The target is the Transcriptional regulator TetR C-terminal Firmicutes type domain-containing protein, from Pseudobutyrivibrio sp.

Target: MICLPTQNKQIRMLHRPTFLITIGISSPDGEFFDKEYLGHFFDYVYEHRELLDGIIKCGYGLTFLEMITDYVKKKWLANEDEYKLIAFSGALFNSCVYWAKSDYTIKEEILINSLVDTYKR
Starting binder, the first working design: QTIEELKKEFDEKWSILQEYLKVLQDNNLKLPPFPDEESDKELQKEVEKIKGKPMSELSPSELQSKGAYELREVISLFLFLAFFFQ

The predicted pose of the binder on its target:
Amino acid sequence: MICLPTQNKQIRMLHRPTFLITIGISSPDGEFFDKEYLGHFFDYVYEHRELLDGIIKCGYGLTFLEMITDYVKKKWLANEDEYKLIAFSGALFNSCVYWAKSDYTIKEEILINSLVDTYKR
Amino acid sequence: QTIEELKKEFDEKWSILQEYLKVLQDNNLKLPPFPDEESDKELQKEVEKIKGKPMSELSPSELQSKGAYELREVISLFLFLAFFFQ
Repeated sequence: MICLPTQNKQIRMLHRPTFLITIGISSPDGEFFDKEYLGHFFDYVYEHRELLDGIIKCGYGLTFLEMITDYVKKKWLANEDEYKLIAFSGALFNSCVYWAKSDYTIKEEILINSLVDTYKR
Repeated sequence: QTIEELKKEFDEKWSILQEYLKVLQDNNLKLPPFPDEESDKELQKEVEKIKGKPMSELSPSELQSKGAYELREVISLFLFLAFFFQ
């Protein structure tokens, strides 16, 4: 069956986190602390920083964190300790929050290197 | 489904969300706390009931429910696009 997500309400109504996890698994090869992967993540966050600002201002930060954590666990849990991934998800979220608080003046490289230095064995 | 098609869907949902956020703000209404799993099912049922109603006909509670739904949709697409590796 070929269904377009934008035209199929059943896909839209079927647990958004599950849909994200299924599609996100298509890129399994990197480590969660990989600099290139994190760079792509932060670049995309910056491109859409108005959304992040809104999430924080509207008090939806915990929801955002929970969705990040679900994504990270589903992508890497097979190869990583669950609570290490939970901790990383919190660090990633909080990095986004403080980046936004700085009005994005903190260099992306500083955020990435801090995460890598913390989670690389 | 392509990354560009999903980016277009994000832009469309973002625009819809902004409309609801402005109306809520203009009426001194806040989005409710984000629902847990059971409340999320209830939210989806409420949004389905008001499907097709123009924004001007929505009650304050219906505006809040629709705003929360649209925000969840937008966050879901945002995170998918942020985590999809190019």

Every structure and effect here is computed, not measured: each verdict rests on how a structure prediction model scores the interface.

## Candidate 1: F34Y/S76G/A82R

Problem: Classify the predicted effect of F34Y/S76G/A82R on binding: increased, decreased or unchanged?

Solution: Decreased, so the working design stays. In it, the binder's loop residue Phe34 packs against the target's Tyr60 and Thr63. On helix 3, Ser76 just grazes Met67, and Ala82 nestles against Phe41 and Tyr44. With the swaps in place, the model no longer settles on a reliable pose. A likely reason is Arg82, which brings a long, charged side chain to a spot lined by aromatic rings, though the three swaps aren't separated.

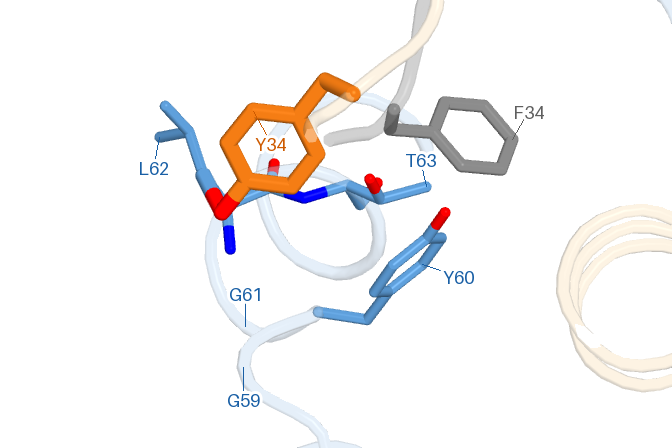
F34Y, with the old side chain in gray, the new one in orange and target residues, including Tyr60 and Thr63, in blue. These views use one predicted model apiece and draw its polar contacts as dashes; some don't hold up in repeat predictions, and the text doesn't count them.

## Candidate 2: E9D/L77M/F84M

Problem: Does E9D/L77M/F84M improve predicted binding to the target?

Solution: No, it's roughly neutral, and it is set aside. Glu9, on helix 1, only brushes the target's Arg16, and the shorter Asp9 loses even that. Position 77 has no steady contact before or after. Met84, near the binder's end, gains a backbone hydrogen bond to His40, while the shifted pose lets Phe80 reach Gly24 and Phe85 reach Asp29. These extras bring no predicted gain, perhaps because the swaps sit at the margins of the contact.

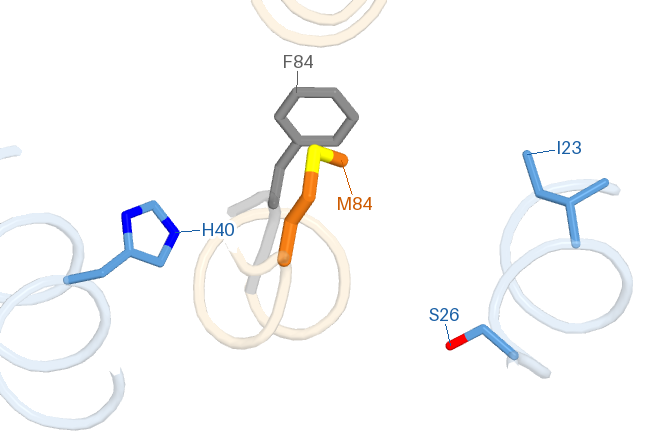
F84M, shown with the target's Ile23, Ser26 and His40.

## Candidate 3: E9M/L71V/F78K

Problem: Is the E9M/L71V/F78K candidate predicted to bind better or worse than the working design?

Solution: Far worse, so it goes no further. Phe78 sits mid-interface on helix 3, packed among the target's Tyr44, Val45, His48, Leu51 and Phe64. Leu71, earlier on that helix, rests on Tyr60, and Glu9 grazes Arg16. The variant has no dependable pose. Lys78 is the prime suspect, since it puts a positive charge where an aromatic ring was surrounded by mostly greasy neighbors, but the other two swaps may contribute.

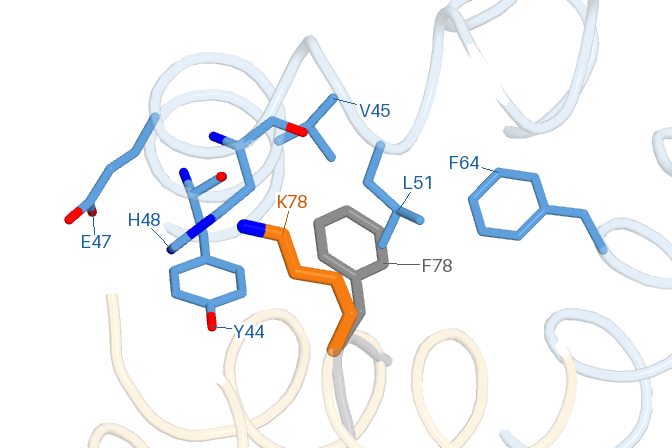
F78K laid onto the earlier design's pose, beside the target's Tyr44, His48, Leu51 and Phe64.

## Candidate 4: P33V

Problem: For predicted binding, is P33V an upgrade or a downgrade?

Solution: An upgrade, and Val33 joins the working design. Pro33 lies in the loop between helices and barely meets the target's Tyr60; Val33 packs against it properly. The pose shifts, and neighboring Phe34 gives up its contacts with Tyr60 and Thr63. The inference is that a small, greasy side chain suits Tyr60's ring well enough to outweigh what Phe34 loses.

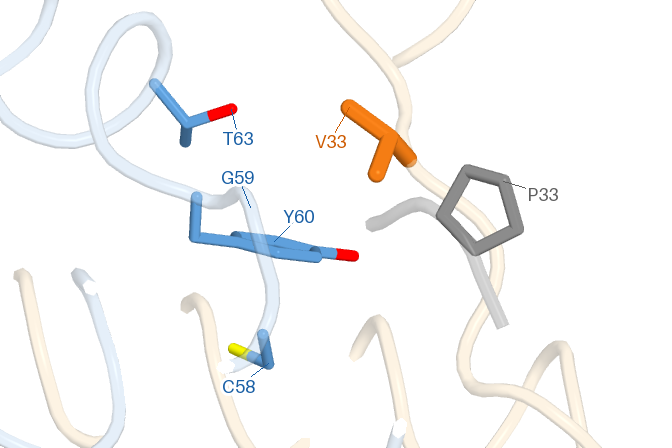
P33V, shown with the target's Cys58, Tyr60 and Thr63.

## Candidate 5: K13F/Q18H/L29Y

Problem: Is K13F/Q18H/L29Y a predicted upgrade?

Solution: No, a severe downgrade, and the working design is kept. Lys13, on helix 1, lightly touches the target's Ile11 and Arg12. Gln18, further along, and Leu29, in the loop, hold no steady contact. Yet the changed binder has no trustworthy pose. The lost contacts are too slight to explain so large a drop, and nothing shows which swap is to blame.

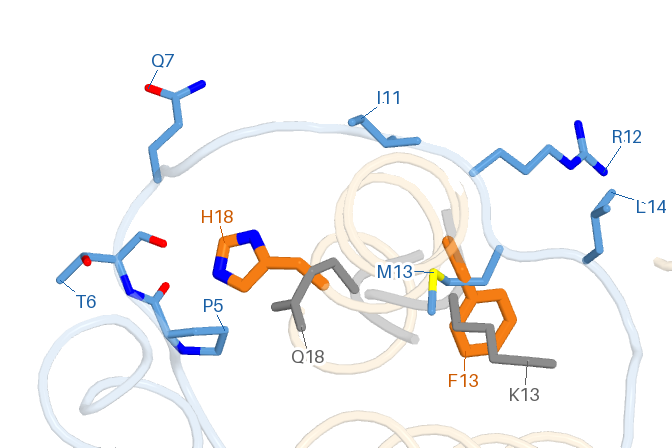
K13F and Q18H laid onto the earlier design's pose, near the target's Ile11 and Arg12.

## Candidate 6: L71M

Problem: Is it true that L71M would leave predicted binding unaffected?

Solution: No, predicted binding rises, and by a wide margin, so Met71 is carried forward. Leu71 packs on the target's Tyr60; Met71 keeps that contact and adds Cys58. As the pose adjusts, Gln1 meets Phe19, Ile75 reaches Tyr60 and Phe83 picks up Ile68. Methionine is longer than leucine and still greasy, which probably helps it cover both residues.

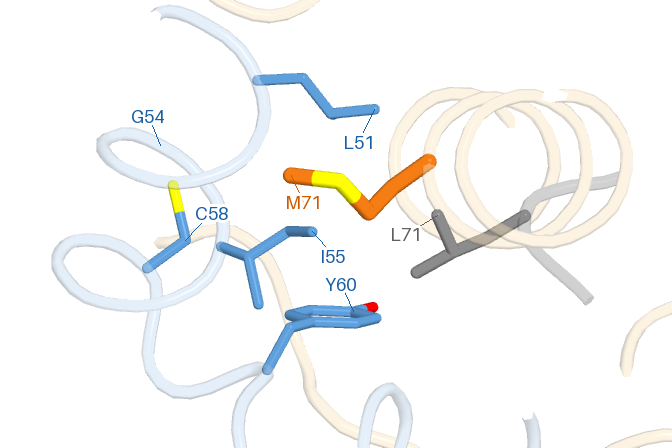
L71M, shown with the target's Ile55, Cys58 and Tyr60.

## Candidate 7: E73T/F78L/L79D

Problem: Classify the predicted effect of E73T/F78L/L79D on binding: increased, decreased or unchanged?

Solution: Decreased, heavily, and the trio is dropped. All three sit on helix 3. Glu73 lies near the target's Arg12 and Arg16, Phe78 fills its pocket of Tyr44, Val45, His48, Leu51 and Phe64, and Leu79 packs on Phe64, Met67, Ile68 and Tyr71. The model finds no firm pose for the variant. Asp79 looks the most damaging, as it sets a negative charge in a greasy patch, but the swaps arrive together.

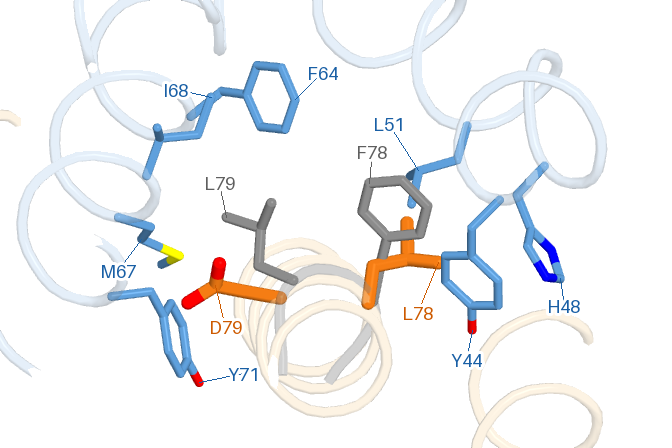
F78L and L79D laid onto the earlier design's pose, with the target's Phe64, Met67, Ile68 and Tyr71 among the residues drawn.

## Candidate 8: W14K

Problem: Does W14K improve predicted binding to the target?

Solution: No, it comes out about level, and Trp14 stays. On helix 1, Trp14 packs on the target's Glu50 and Leu51. Lys14 gives up both but forms a hydrogen bond to His48. Elsewhere Phe10 gains Tyr44 and Phe85 gains Glu36, while Ser76 loses its hydrogen bonds to Tyr71 and Leu79 its packing there. A polar contact seems to stand in for greasy packing at this position.

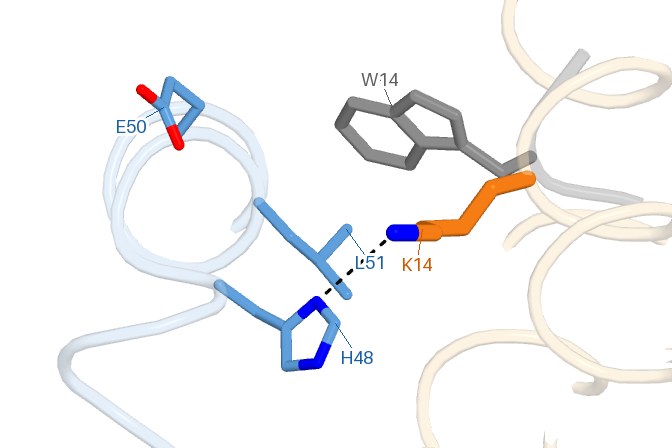
W14K, shown with the target's His48, Glu50 and Leu51.

## Candidate 9: Q18K/Q25E/L79V

Problem: Is the Q18K/Q25E/L79V candidate predicted to bind better or worse than the working design?

Solution: Better, and all three swaps are carried forward. Gln18 has no steady contact, whereas Lys18 forms a salt bridge with the target's Glu50. Position 25 touches nothing either way. Val79 keeps Phe64, Met67 and Ile68 but lets go of Tyr71, as do Ser76 and Phe80. Ile75 gains Thr63, Ser76 gains Met67 and Leu77 gains Leu20. The new pairing of opposite charges is a plausible source of the gain, though no single swap is isolated.

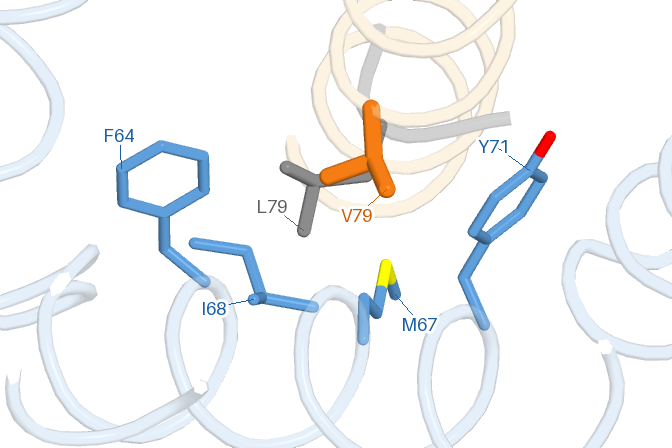
L79V, shown with the target's Phe64, Met67, Ile68 and Tyr71.

## Candidate 10: F78L

Problem: For predicted binding, is F78L alone an upgrade or a downgrade?

Solution: Neither; it's a sideways move, and Phe78 remains. Leu78 holds on to the target's Tyr44, Leu51 and Phe64 but loses Val45, His48 and Ile55. Phe10 gains Tyr44, and Val79 gains Tyr71. Leucine is smaller but still greasy, which may be enough here. That makes F78L by itself an unlikely cause of candidate 7's collapse.

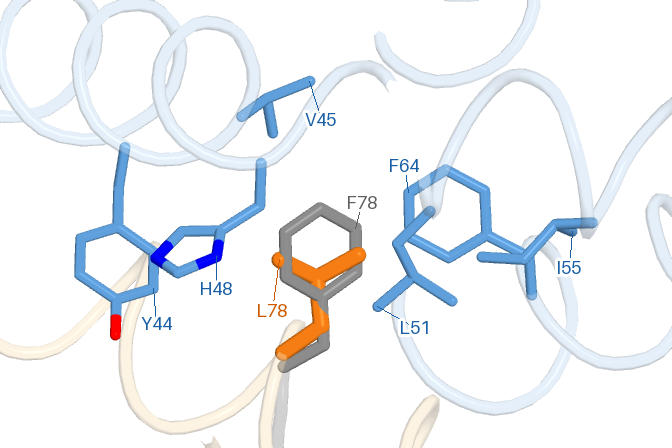
F78L, shown with the target's Tyr44, His48, Leu51 and Phe64.

## Candidate 11: I3L/W14K/S76A

Problem: Is I3L/W14K/S76A a predicted upgrade?

Solution: No, more of a sidegrade, so the working design stands. Position 3 makes no steady contact before or after. Lys14 again bonds to the target's His48, this time keeping Leu51 while losing Glu50. Ala76 packs on Met67 just as Ser76 does. Phe10 gains Tyr44 and Leu77 loses Leu20. Most of the packing survives, which fits the flat result.

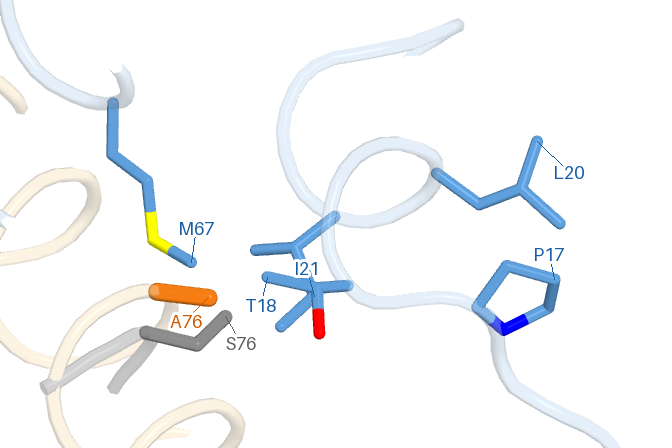
S76A, shown with the target's Leu20 and Met67.

## Candidate 12: E37D/R72M/A82L

Problem: Is it true that E37D/R72M/A82L would leave predicted binding unaffected?

Solution: Yes, essentially, and none of it is kept. Position 37, on helix 2, has no steady contact. Met72 packs on the target's Tyr60, Thr63 and Met67, which Arg72 only skims. Leu82 keeps Ala82's contacts with His40, Phe41 and Tyr44 and adds Val45 and Phe64. Against that, Ile75 loses Thr63 and Ser76 loses Met67, so gains and losses may cancel.

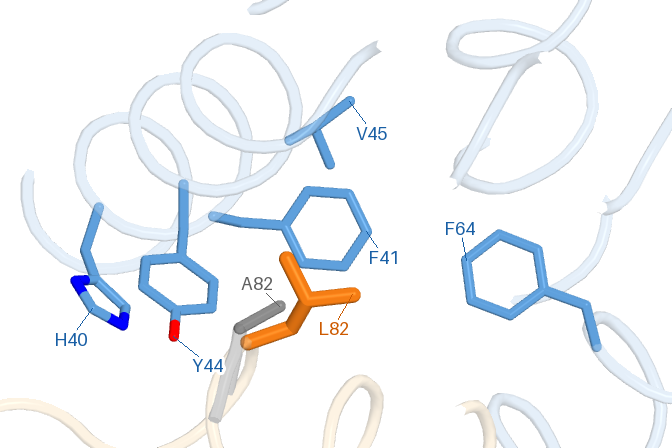
A82L, shown with the target's Phe41, Tyr44, Val45 and Phe64.

## Candidate 13: L81W

Problem: Classify the predicted effect of L81W on binding: increased, decreased or unchanged?

Solution: Unchanged, and Leu81 is retained. On helix 3, both side chains pack on the target's Tyr44, and both residues keep a backbone hydrogen bond to His40. Tryptophan's extra bulk finds no new partner, which probably explains the tie.

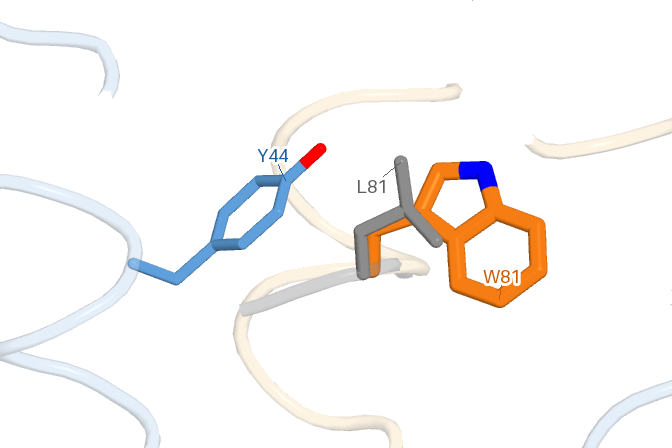
L81W, shown with the target's Tyr44.

## Candidate 14: E46I

Problem: Does E46I improve predicted binding to the target?

Solution: No, it's about neutral, and Glu46 is left in place. This helix 2 position has no steady target contact with either side chain. Although the pose shifts a little, a residue away from the interface has little direct say in binding.

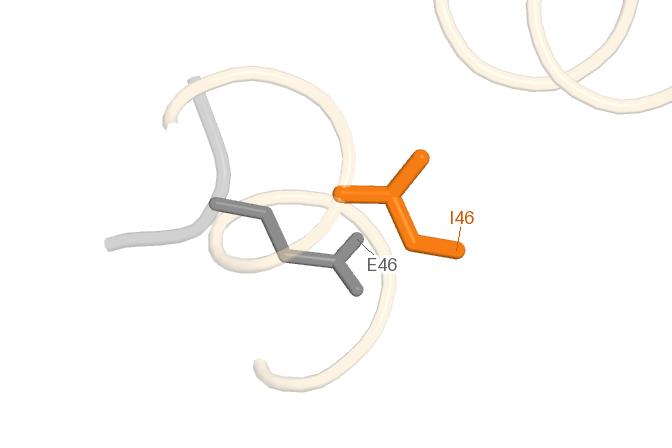
E46I, with no target residue close enough to be drawn.

## Candidate 15: P35Y

Problem: Is the P35Y candidate predicted to bind better or worse than the working design?

Solution: Neither; the two look about equal, and Pro35 stays. This loop residue skims the target's Glu66, and the larger Tyr35 does no more. Leu81 loses its backbone hydrogen bond to His40, without a clear predicted cost.

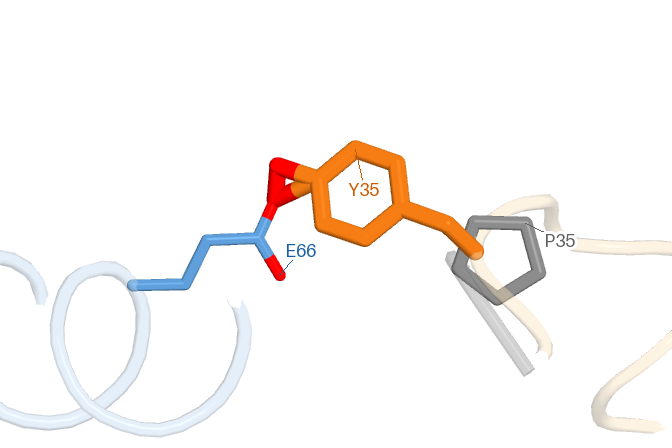
P35Y, shown with the target's Glu66.

## Candidate 16: R72L/V79L/F85H

Problem: For predicted binding, is R72L/V79L/F85H an upgrade or a downgrade?

Solution: Neither; it lands level, and the working design is unchanged. Leu72 packs on the target's Tyr60. Leu79 regains Tyr71, as do Ser76 and Phe80. But His85 loses Phe85's packing on Glu36, Tyr37 and His40, and Ile75, Leu77 and Phe78 each drop a contact. Gains on one side may offset losses on the other.

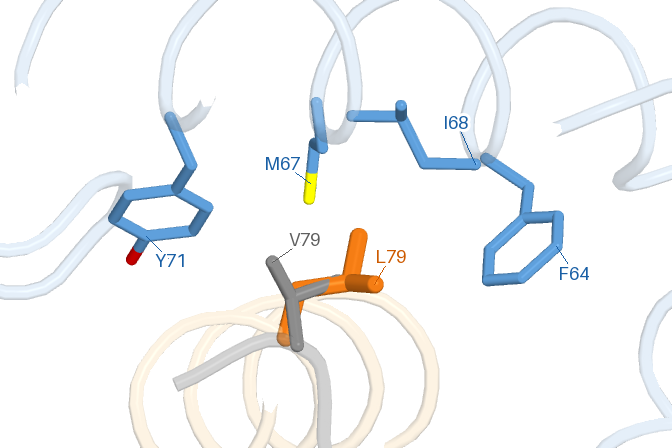
V79L, shown with the target's Phe64, Met67, Ile68 and Tyr71.

## What this target wants

The best design overall is candidate 9's, carrying P33V/L71M/Q18K/Q25E/L79V, and it is predicted to be far better than the start.

Final binder: QTIEELKKEFDEKWSILKEYLKVLEDNNLKLPVFPDEESDKELQKEVEKIKGKPMSELSPSELQSKGAYEMREVISLFVFLAFFFQ

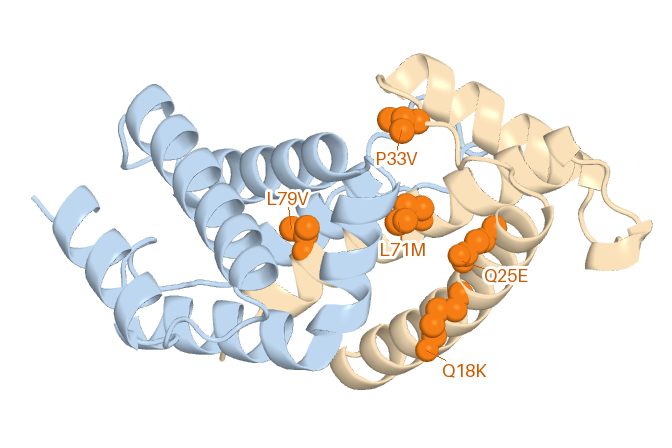
The whole final complex, with the target in pale blue, the binder in pale orange and the side chains that differ from the start as orange spheres.

The predictions favor a greasy helix 3 laid along the target's own greasy surface. Position 71 has the clearest lesson: methionine, reaching Cys58 and Tyr60, is far better than leucine. Position 33 favors valine against Tyr60. Position 78 wants a greasy side chain, with phenylalanine and leucine about equal. Position 79 accepts leucine or valine, though neither is tested alone.

Charge in this greasy stretch is the thing to avoid: Lys78, Asp79 and Arg82 each appear in a failed group, though none is isolated. At the edge, polar chemistry has a place. Lys18 may help by pairing with Glu50, and Lys14 can replace Trp14 at no clear cost. Extra bulk at 81 or 35 earns nothing, and new contacts alone, as at 72 and 82, don't guarantee a better prediction.